# Editing a helical minibinder against a DUF4625 protein

A tryptophan sits on one strand of the binding site of the DUF4625 domain-containing protein from Mucilaginibacter terrenus. With the leucine beside it, it forms a hydrophobic patch bordered by aspartate-rich loops, and a 69-residue minibinder lays two helices across this surface. All structures and outcomes here are computed, so each verdict on binding is a prediction from a modeled interface and not a measurement.

Target sequence: MIAFVAIAASSCKLDAPVYPIAEKPPEVVKPDTTTIPDAGPDSFYTVPIGALNTIVFKIDDGENVTLTEPTADITPNNGSATTGYTMVLADQVSPEVTFKLNFSAARAGEFADDLLWLIYKDFRLTDDSSGKVKAVIVRKDTNGYLVKGYFRILATNDNDGTLHTVIGSFNVSK

Starting binder: SEEARERERQRRKRKMVRMIKRFLRKHGPKLSDDLVKEIPQAFADQKQAGNFDNAAMAAKLEDVKRRAQ

This is the structural model for those sequences.
Amino acid sequence: MIAFVAIAASSCKLDAPVYPIAEKPPEVVKPDTTTIPDAGPDSFYTVPIGALNTIVFKIDDGENVTLTEPTADITPNNGSATTGYTMVLADQVSPEVTFKLNFSAARAGEFADDLLWLIYKDFRLTDDSSGKVKAVIVRKDTNGYLVKGYFRILATNDNDGTLHTVIGSFNVSK
Amino acid sequence: SEEARERERQRRKRKMVRMIKRFLRKHGPKLSDDLVKEIPQAFADQKQAGNFDNAAMAAKLEDVKRRAQ
Repeated sequence: MIAFVAIAASSCKLDAPVYPIAEKPPEVVKPDTTTIPDAGPDSFYTVPIGALNTIVFKIDDGENVTLTEPTADITPNNGSATTGYTMVLADQVSPEVTFKLNFSAARAGEFADDLLWLIYKDFRLTDDSSGKVKAVIVRKDTNGYLVKGYFRILATNDNDGTLHTVIGSFNVSK
Repeated sequence: SEEARERERQRRKRKMVRMIKRFLRKHGPKLSDDLVKEIPQAFADQKQAGNFDNAAMAAKLEDVKRRAQ
């Protein structure tokens, strides 16, 4: 865009006409937003990432639940991974279990304020602080997707109003 | 100041998230997948715009509720 104004604006405010140097611009390398380092489980994210195509989690100090038919929806917003969303889902038939967890990005990272949705039995996100998701891989291309990560979620049991933690991991590919 | 404007933006964001959580808690299980996806999409649009218009989000949620009936 500057070419016509820069060429014709020889009397421009900079006092000298400058014609563009005809060089090939360097290729801009975009940051890789699909991964962050995975240091494994720790004192906050206590459930290791399980086998491929599992969601593994527990309520409080309860037993691990493993869901084996998960899917994911990774949706950038107008090409932006920062403002998109990711849904991690399982809708098993035997045993019948529905699980849904969302975070509001289509990239790897750690997300706290952007958790909109948890469905598992009577557990639902608390109104204010709802915990965190650490997504170590969020990758989607024409061949499929891979999403891996950890979560520690604050949830109210809507049946009795009690407060609980939902602590787990996901490893989901198609 | 920029700090005060950012604190206000984050306050509006937290209010919007709470509004969405309450809506999905009450109505989410009854919504079709196509309708329910409009809500995280609307939030993504708000994040990209950066101003978190709570009246617009409330209107969107009412629109989704009406279309689900």

The binder's first helix brings lysines and arginines to target D114, D127, D128 and D158, while its second crosses target N77, T83 and Y85. Both touch target L116 and W117. Every residue numbered above 69 is the target's, and the others named are the binder's. Each round edits the working design, the best so far, and is judged against it.

1. R22L+P29I replaces an arginine salt-bridged to target D127 and a proline that grazes R124. Predicted binding is sharply reduced, and the starting binder remains the working design. The variant cannot be placed reliably, so there are no new contacts to read. Lost positive charge or a β-branched residue in the helix could be responsible.

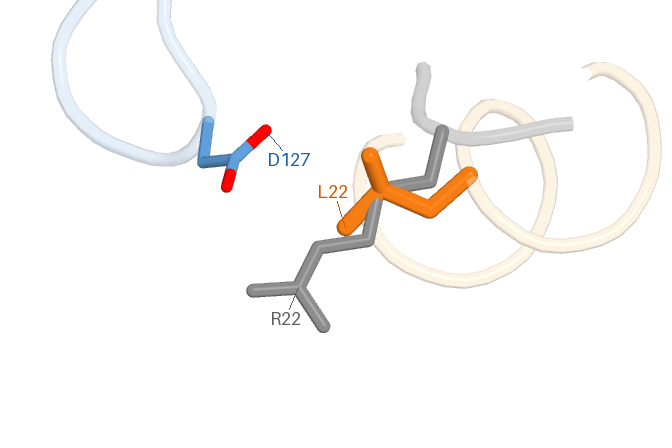
R22L near target D127, with the variant laid onto the earlier pose; the old side chain is gray, the new one orange and the target blue. Only one of the repeated predictions is pictured each time, with dashes for its possible hydrogen bonds; a bond that most other predictions lack is treated as absent in the text.

2. K21R+Q48E changes a lysine hydrogen-bonded to target S130 and the T126 and D128 backbone, and a glutamine bonded to N77. Predicted binding is improved, and both edits enter the working design. R21 bonds to the backbone of L115 and T126 while lying against L116 and L125, and E48 bonds to T83. The longer residue at 21 may help by spanning two target loops, though either edit could supply the gain.

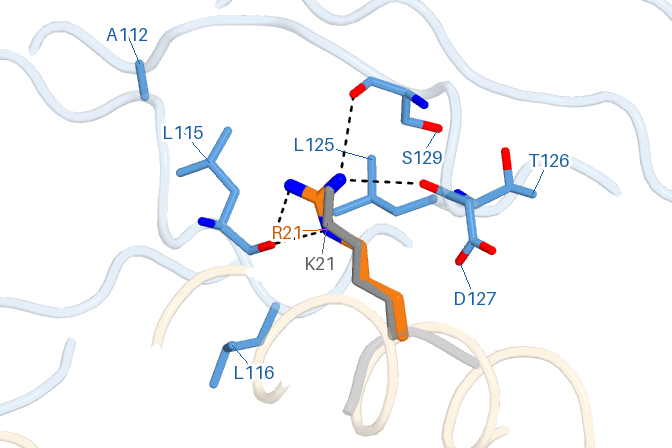
K21R among target L115, L116, L125, T126 and D127.

3. H27Y+F43Y alters a histidine with no lasting target contact and a phenylalanine resting on target S104, D114 and L116. The pair is predicted to be neutral and is not kept. Y27 finds no partner, while Y43 preserves the packing and adds a hydrogen bond to D114, which may only repay the cost of taking its hydroxyl out of water.

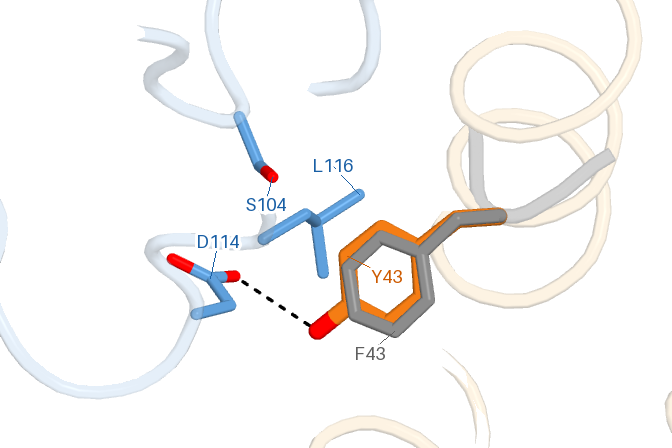
F43Y beside target S104, D114 and L116.

4. P29E+P40N replaces two prolines, the first brushing target R124 and the second lying on Y85 and W117. The variant is superior by the score and becomes the working design. E29 meets I119 and forms a salt bridge with R124, and N40 stays on Y85 while hydrogen-bonding to N102. The new polar pairings and more regular helices could both contribute, and the credit cannot be divided.

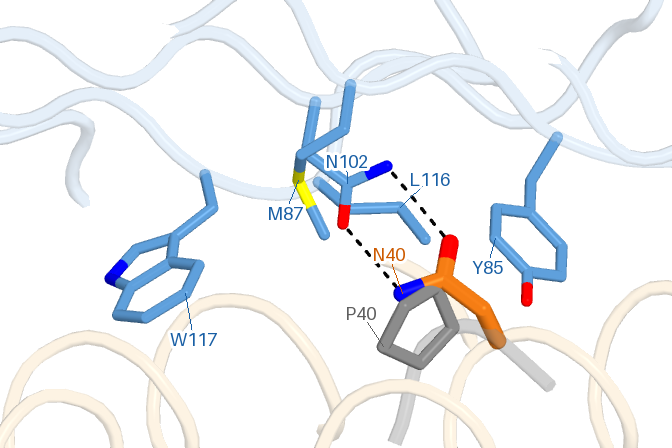
P40N with target Y85, N102 and W117.

5. L24F+N51Q edits the leucine on target L116 and W117, and a loop asparagine with no stable partner. Predicted binding is unchanged, so neither edit stays. F24 covers the same residues without the backbone hydrogen bond to W117, and Q51 remains unengaged. Leucine seems to supply enough hydrophobic surface already.

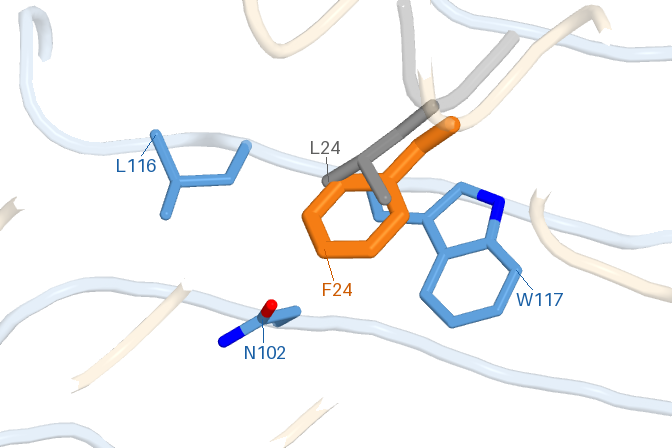
L24F against target L116 and W117.

6. R22K+F43Y changes the arginine paired with target D127 and the ring on S104 and L116. The score is level, and the working design stands. K22 touches D127 without a salt bridge, while Y43 again bonds to D114. The two effects may be small, or they may cancel.

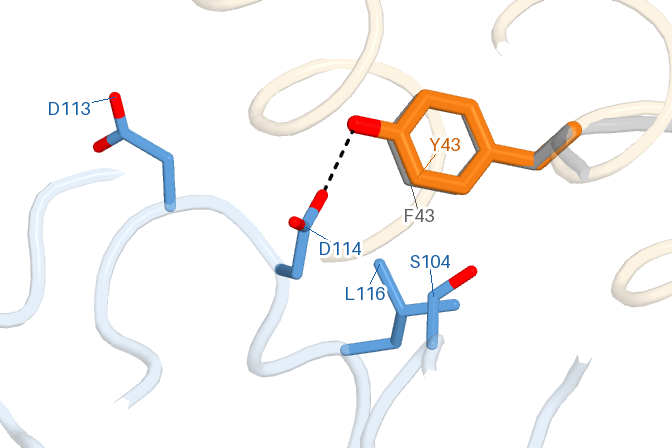
F43Y near target S104, D113, D114 and L116.

7. R21W+E29L replaces the arginine that now bonds to the backbone of target A112, L115, D127 and S129, and the glutamate paired with R124. The edits are predicted to be neutral and are set aside. W21 retains the L115 bond and lies against L116, L125, T126 and S129, while L29 contacts K100, W117 and I119. Added packing plausibly offsets the lost polar bonds.

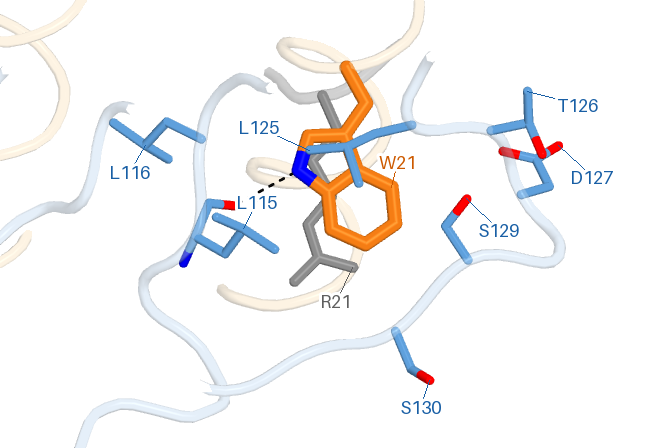
R21W among target L115, L116, L125, T126 and S129.

8. R18Q+R22K exchanges the arginines salt-bridged to target D128 and D127, respectively. Predicted binding is unchanged, and the arginines stay. Q18 leans on D127, K22 hardly reaches it, and both bridges are gone. This suggests that they contribute little, as is common for ion pairs open to water.

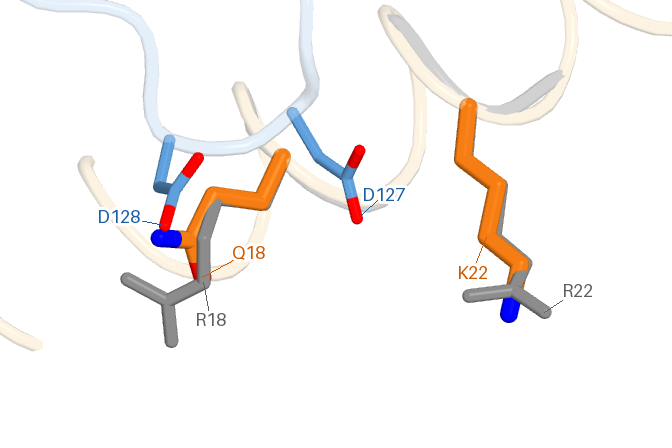
R18Q+R22K facing target D127 and D128.

9. E29I+V36F alters the glutamate on target I119 and R124, and a valine against W117. The pair is predicted to be strongly deleterious and is dropped. I29 only skims R124, F36 contacts K100 and W117, and binder K13, R14 and V17 all leave D113. The bulky ring may shift the binder, or isoleucine may suit position 29 poorly, as round 1 also hints.

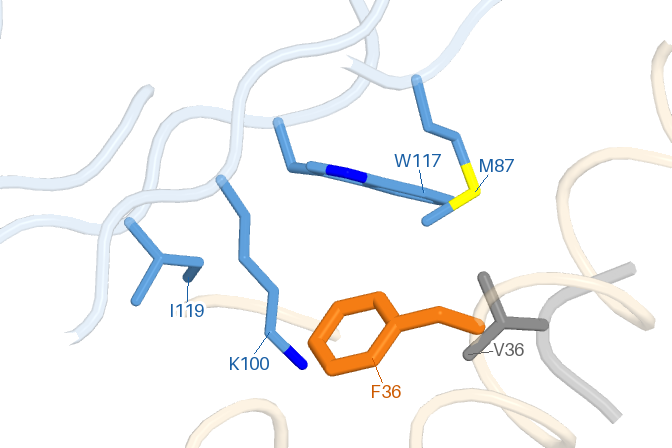
V36F with target M87, K100, W117 and I119.

10. R18G+K37F removes the side chain paired with target D128 and replaces a lysine lying on Y85. The variant is equivalent by the score and is not adopted. G18 scarcely meets D127, while F37 rests on T75 and Y85. The bridge from position 18 again looks dispensable, although the new ring could mask a loss.

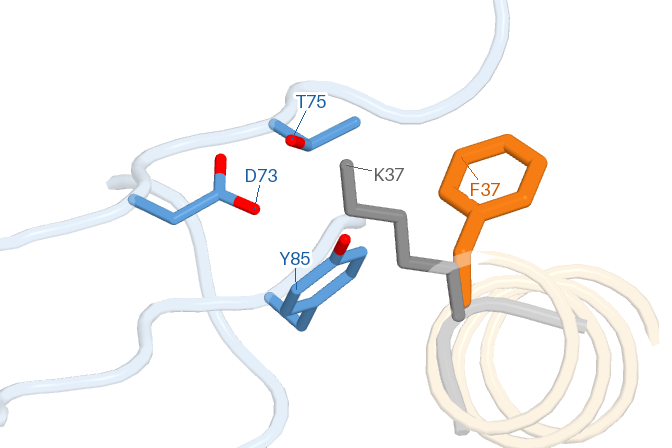
K37F beside target D73, T75 and Y85.

11. R25Y+E48L changes an arginine salt-bridged to target D158 and a glutamate hydrogen-bonded to S80 and T83. With predicted binding unchanged, the working design holds. Y25 keeps the packing against R124 and T126 and hydrogen-bonds to D158, and L48 sits on T83. Neither charge seems essential when the replacement covers similar ground.

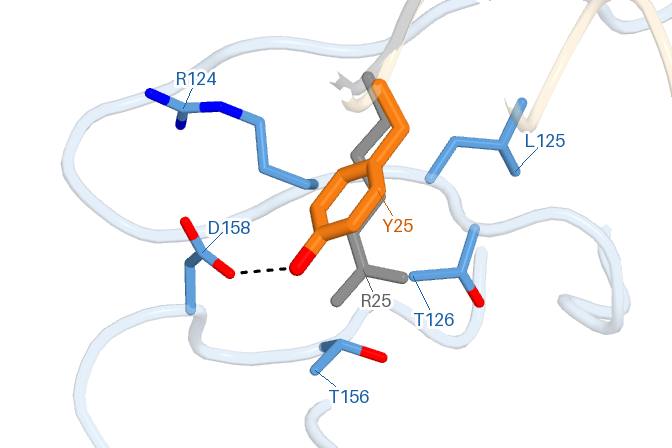
R25Y near target R124, T126 and D158.

12. F43Y+F52Y adds hydroxyls to the ring on target S104 and L116 and to a loop ring without a regular contact. The result is predicted to be neutral, and both are left behind. Y43 bonds to D114 and Y52 engages nothing on the target, further evidence that this hydrogen bond buys little.

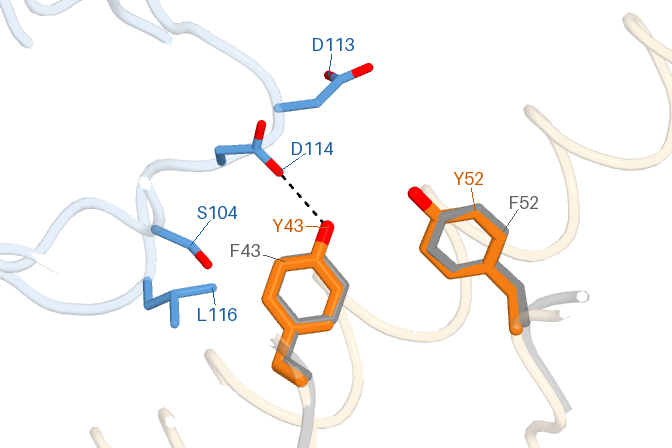
F43Y+F52Y, with target S104, D113, D114 and L116.

13. E29G+N40L replaces the glutamate bridging to target R124 and the asparagine bonded to N102. Predicted binding is reduced, and the edits are discarded. G29 just brushes I119, while L40 touches Y85, M87, N102 and L116 without the hydrogen bond. Broader packing apparently fails to make up for the lost polar contacts or for glycine's flexibility.

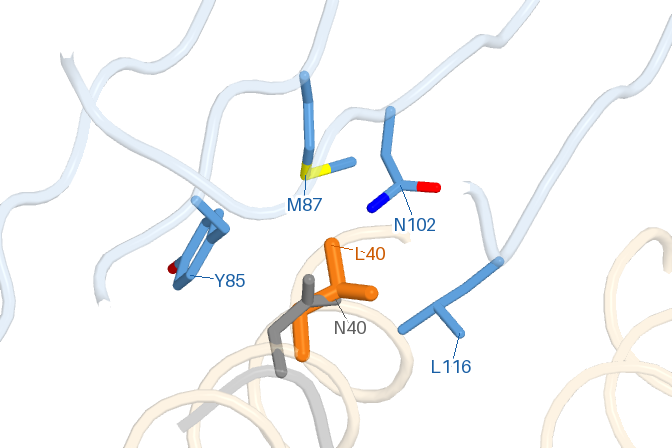
N40L among target Y85, M87, N102 and L116.

14. R18D+L24I reverses the charge paired with target D128 and reshapes the leucine on L116 and W117. This variant is inferior by the score and goes no further. D18 lies against D127, and I24 extends to I119 but lacks the backbone bond to W117. Since glutamine and glycine are tolerated at 18, charge repulsion or β-branching at 24 is a likelier cause than the missing bridge.

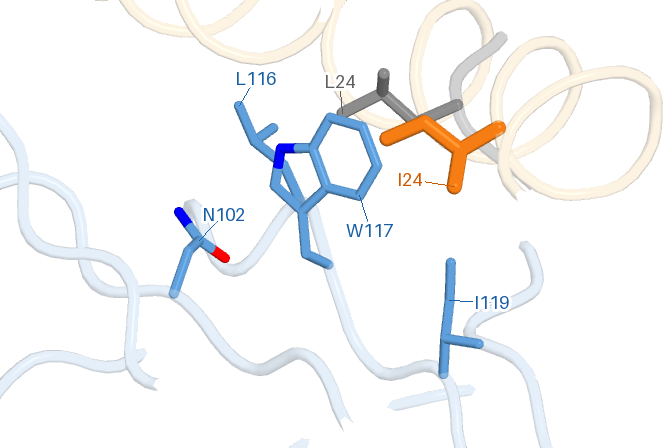
L24I against target L116, W117 and I119.

15. E29Q+F43M neutralizes the partner of target R124 and replaces the ring on S104 and L116. Predicted binding is unchanged, and neither edit is retained. Q29 stays on I119 and hydrogen-bonds to R124, whereas M43 makes only glancing contact with S104. A neutral hydrogen bond may suffice at 29, and the ring at 43 appears replaceable.

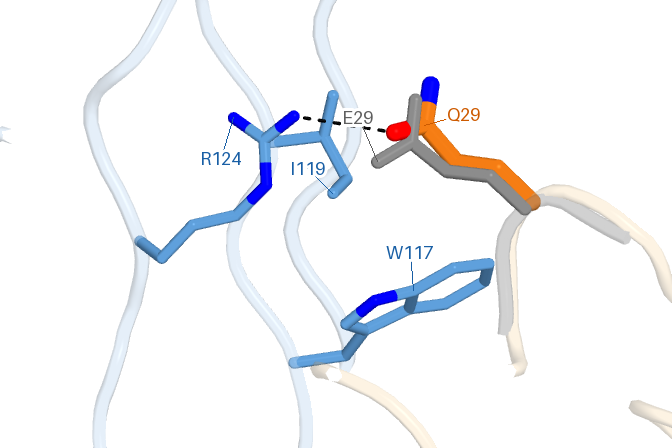
E29Q with target W117, I119 and R124.

16. Q10E+F43Y edits a glutamine lacking a persistent contact and the phenylalanine on target S104 and L116. The combination is predicted to be neutral and is passed over. E10 comes near the like-charged D113, and Y43 bonds to D114. Any repulsion at this edge is probably mild or compensated.

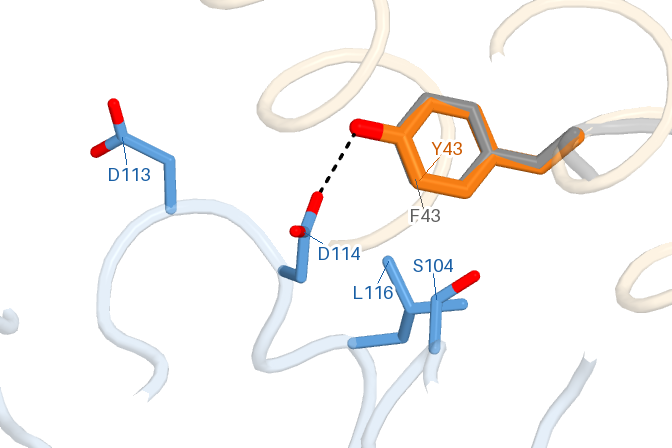
F43Y alongside target S104, D113, D114 and L116.

17. E29P+N40Q restores proline where glutamate meets target I119 and R124, and lengthens the amide bonded to N102. The pair is predicted to be deleterious, so E29 and N40 remain. P29 only grazes W117, I119 and R124, and Q40 touches Y85 and N102 without a hydrogen bond. Proline may disturb the helix, or glutamine may be too long to align its amide.

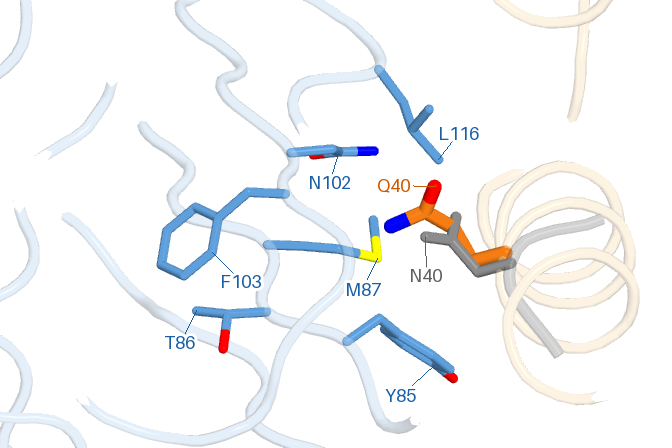
N40Q near target Y85, M87, N102 and L116.

18. R22K+A44M changes the arginine bridged to target D127 and an alanine on G84. Predicted binding is unchanged, and the working design is retained. K22 nearly loses D127, while M44 spreads over N77, T83, G84 and Y85. The contacts do not explain why this extra coverage brings no gain.

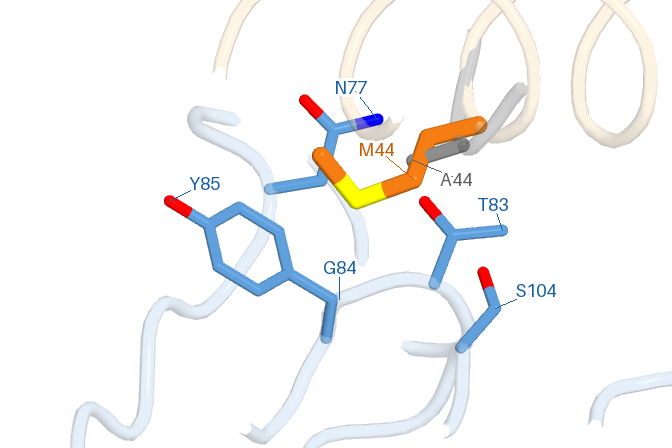
A44M over target N77, T83, G84 and Y85.

The best design is the one from round 4, carrying K21R+P29E+P40N+Q48E. It is far superior to the start by the score, and its interface is predicted with confidence.

Final binder: SEEARERERQRRKRKMVRMIRRFLRKHGEKLSDDLVKEINQAFADQKEAGNFDNAAMAAKLEDVKRRAQ

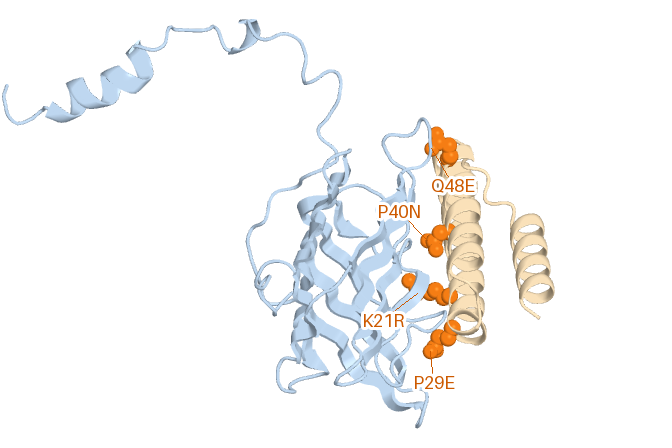
The final complex, with the target pale blue, the binder pale orange and side chains that differ from the start as orange spheres.

The predictions favor a hydrophobic center surrounded by well-placed polar groups. Binder I20, L24, V36 and F43 cover target L116 and W117, and variants with larger residues there show no gain. Position 21 suits a large hydrogen-bond donor that reaches the target L115 backbone, either arginine or, alongside L29, tryptophan. Position 29 suits a side chain that rests on target I119: glutamate also pairs with R124, and glutamine and leucine are tolerated. Asparagine at 40, bonded to target N102, appears in the best-scoring variants, while 48 can meet T83 with glutamate or leucine.

The basic residues at 18, 22 and 25 complement the target's acidic loops, though no single one of their salt bridges looks essential. Because every edit comes paired, the warnings are inferences: the predictions favor avoiding isoleucine, glycine or proline at 29, proline, leucine or glutamine at 40, leucine at 22, isoleucine at 24, a bulky ring at 36, and an acid at 18 facing target D127 and D128.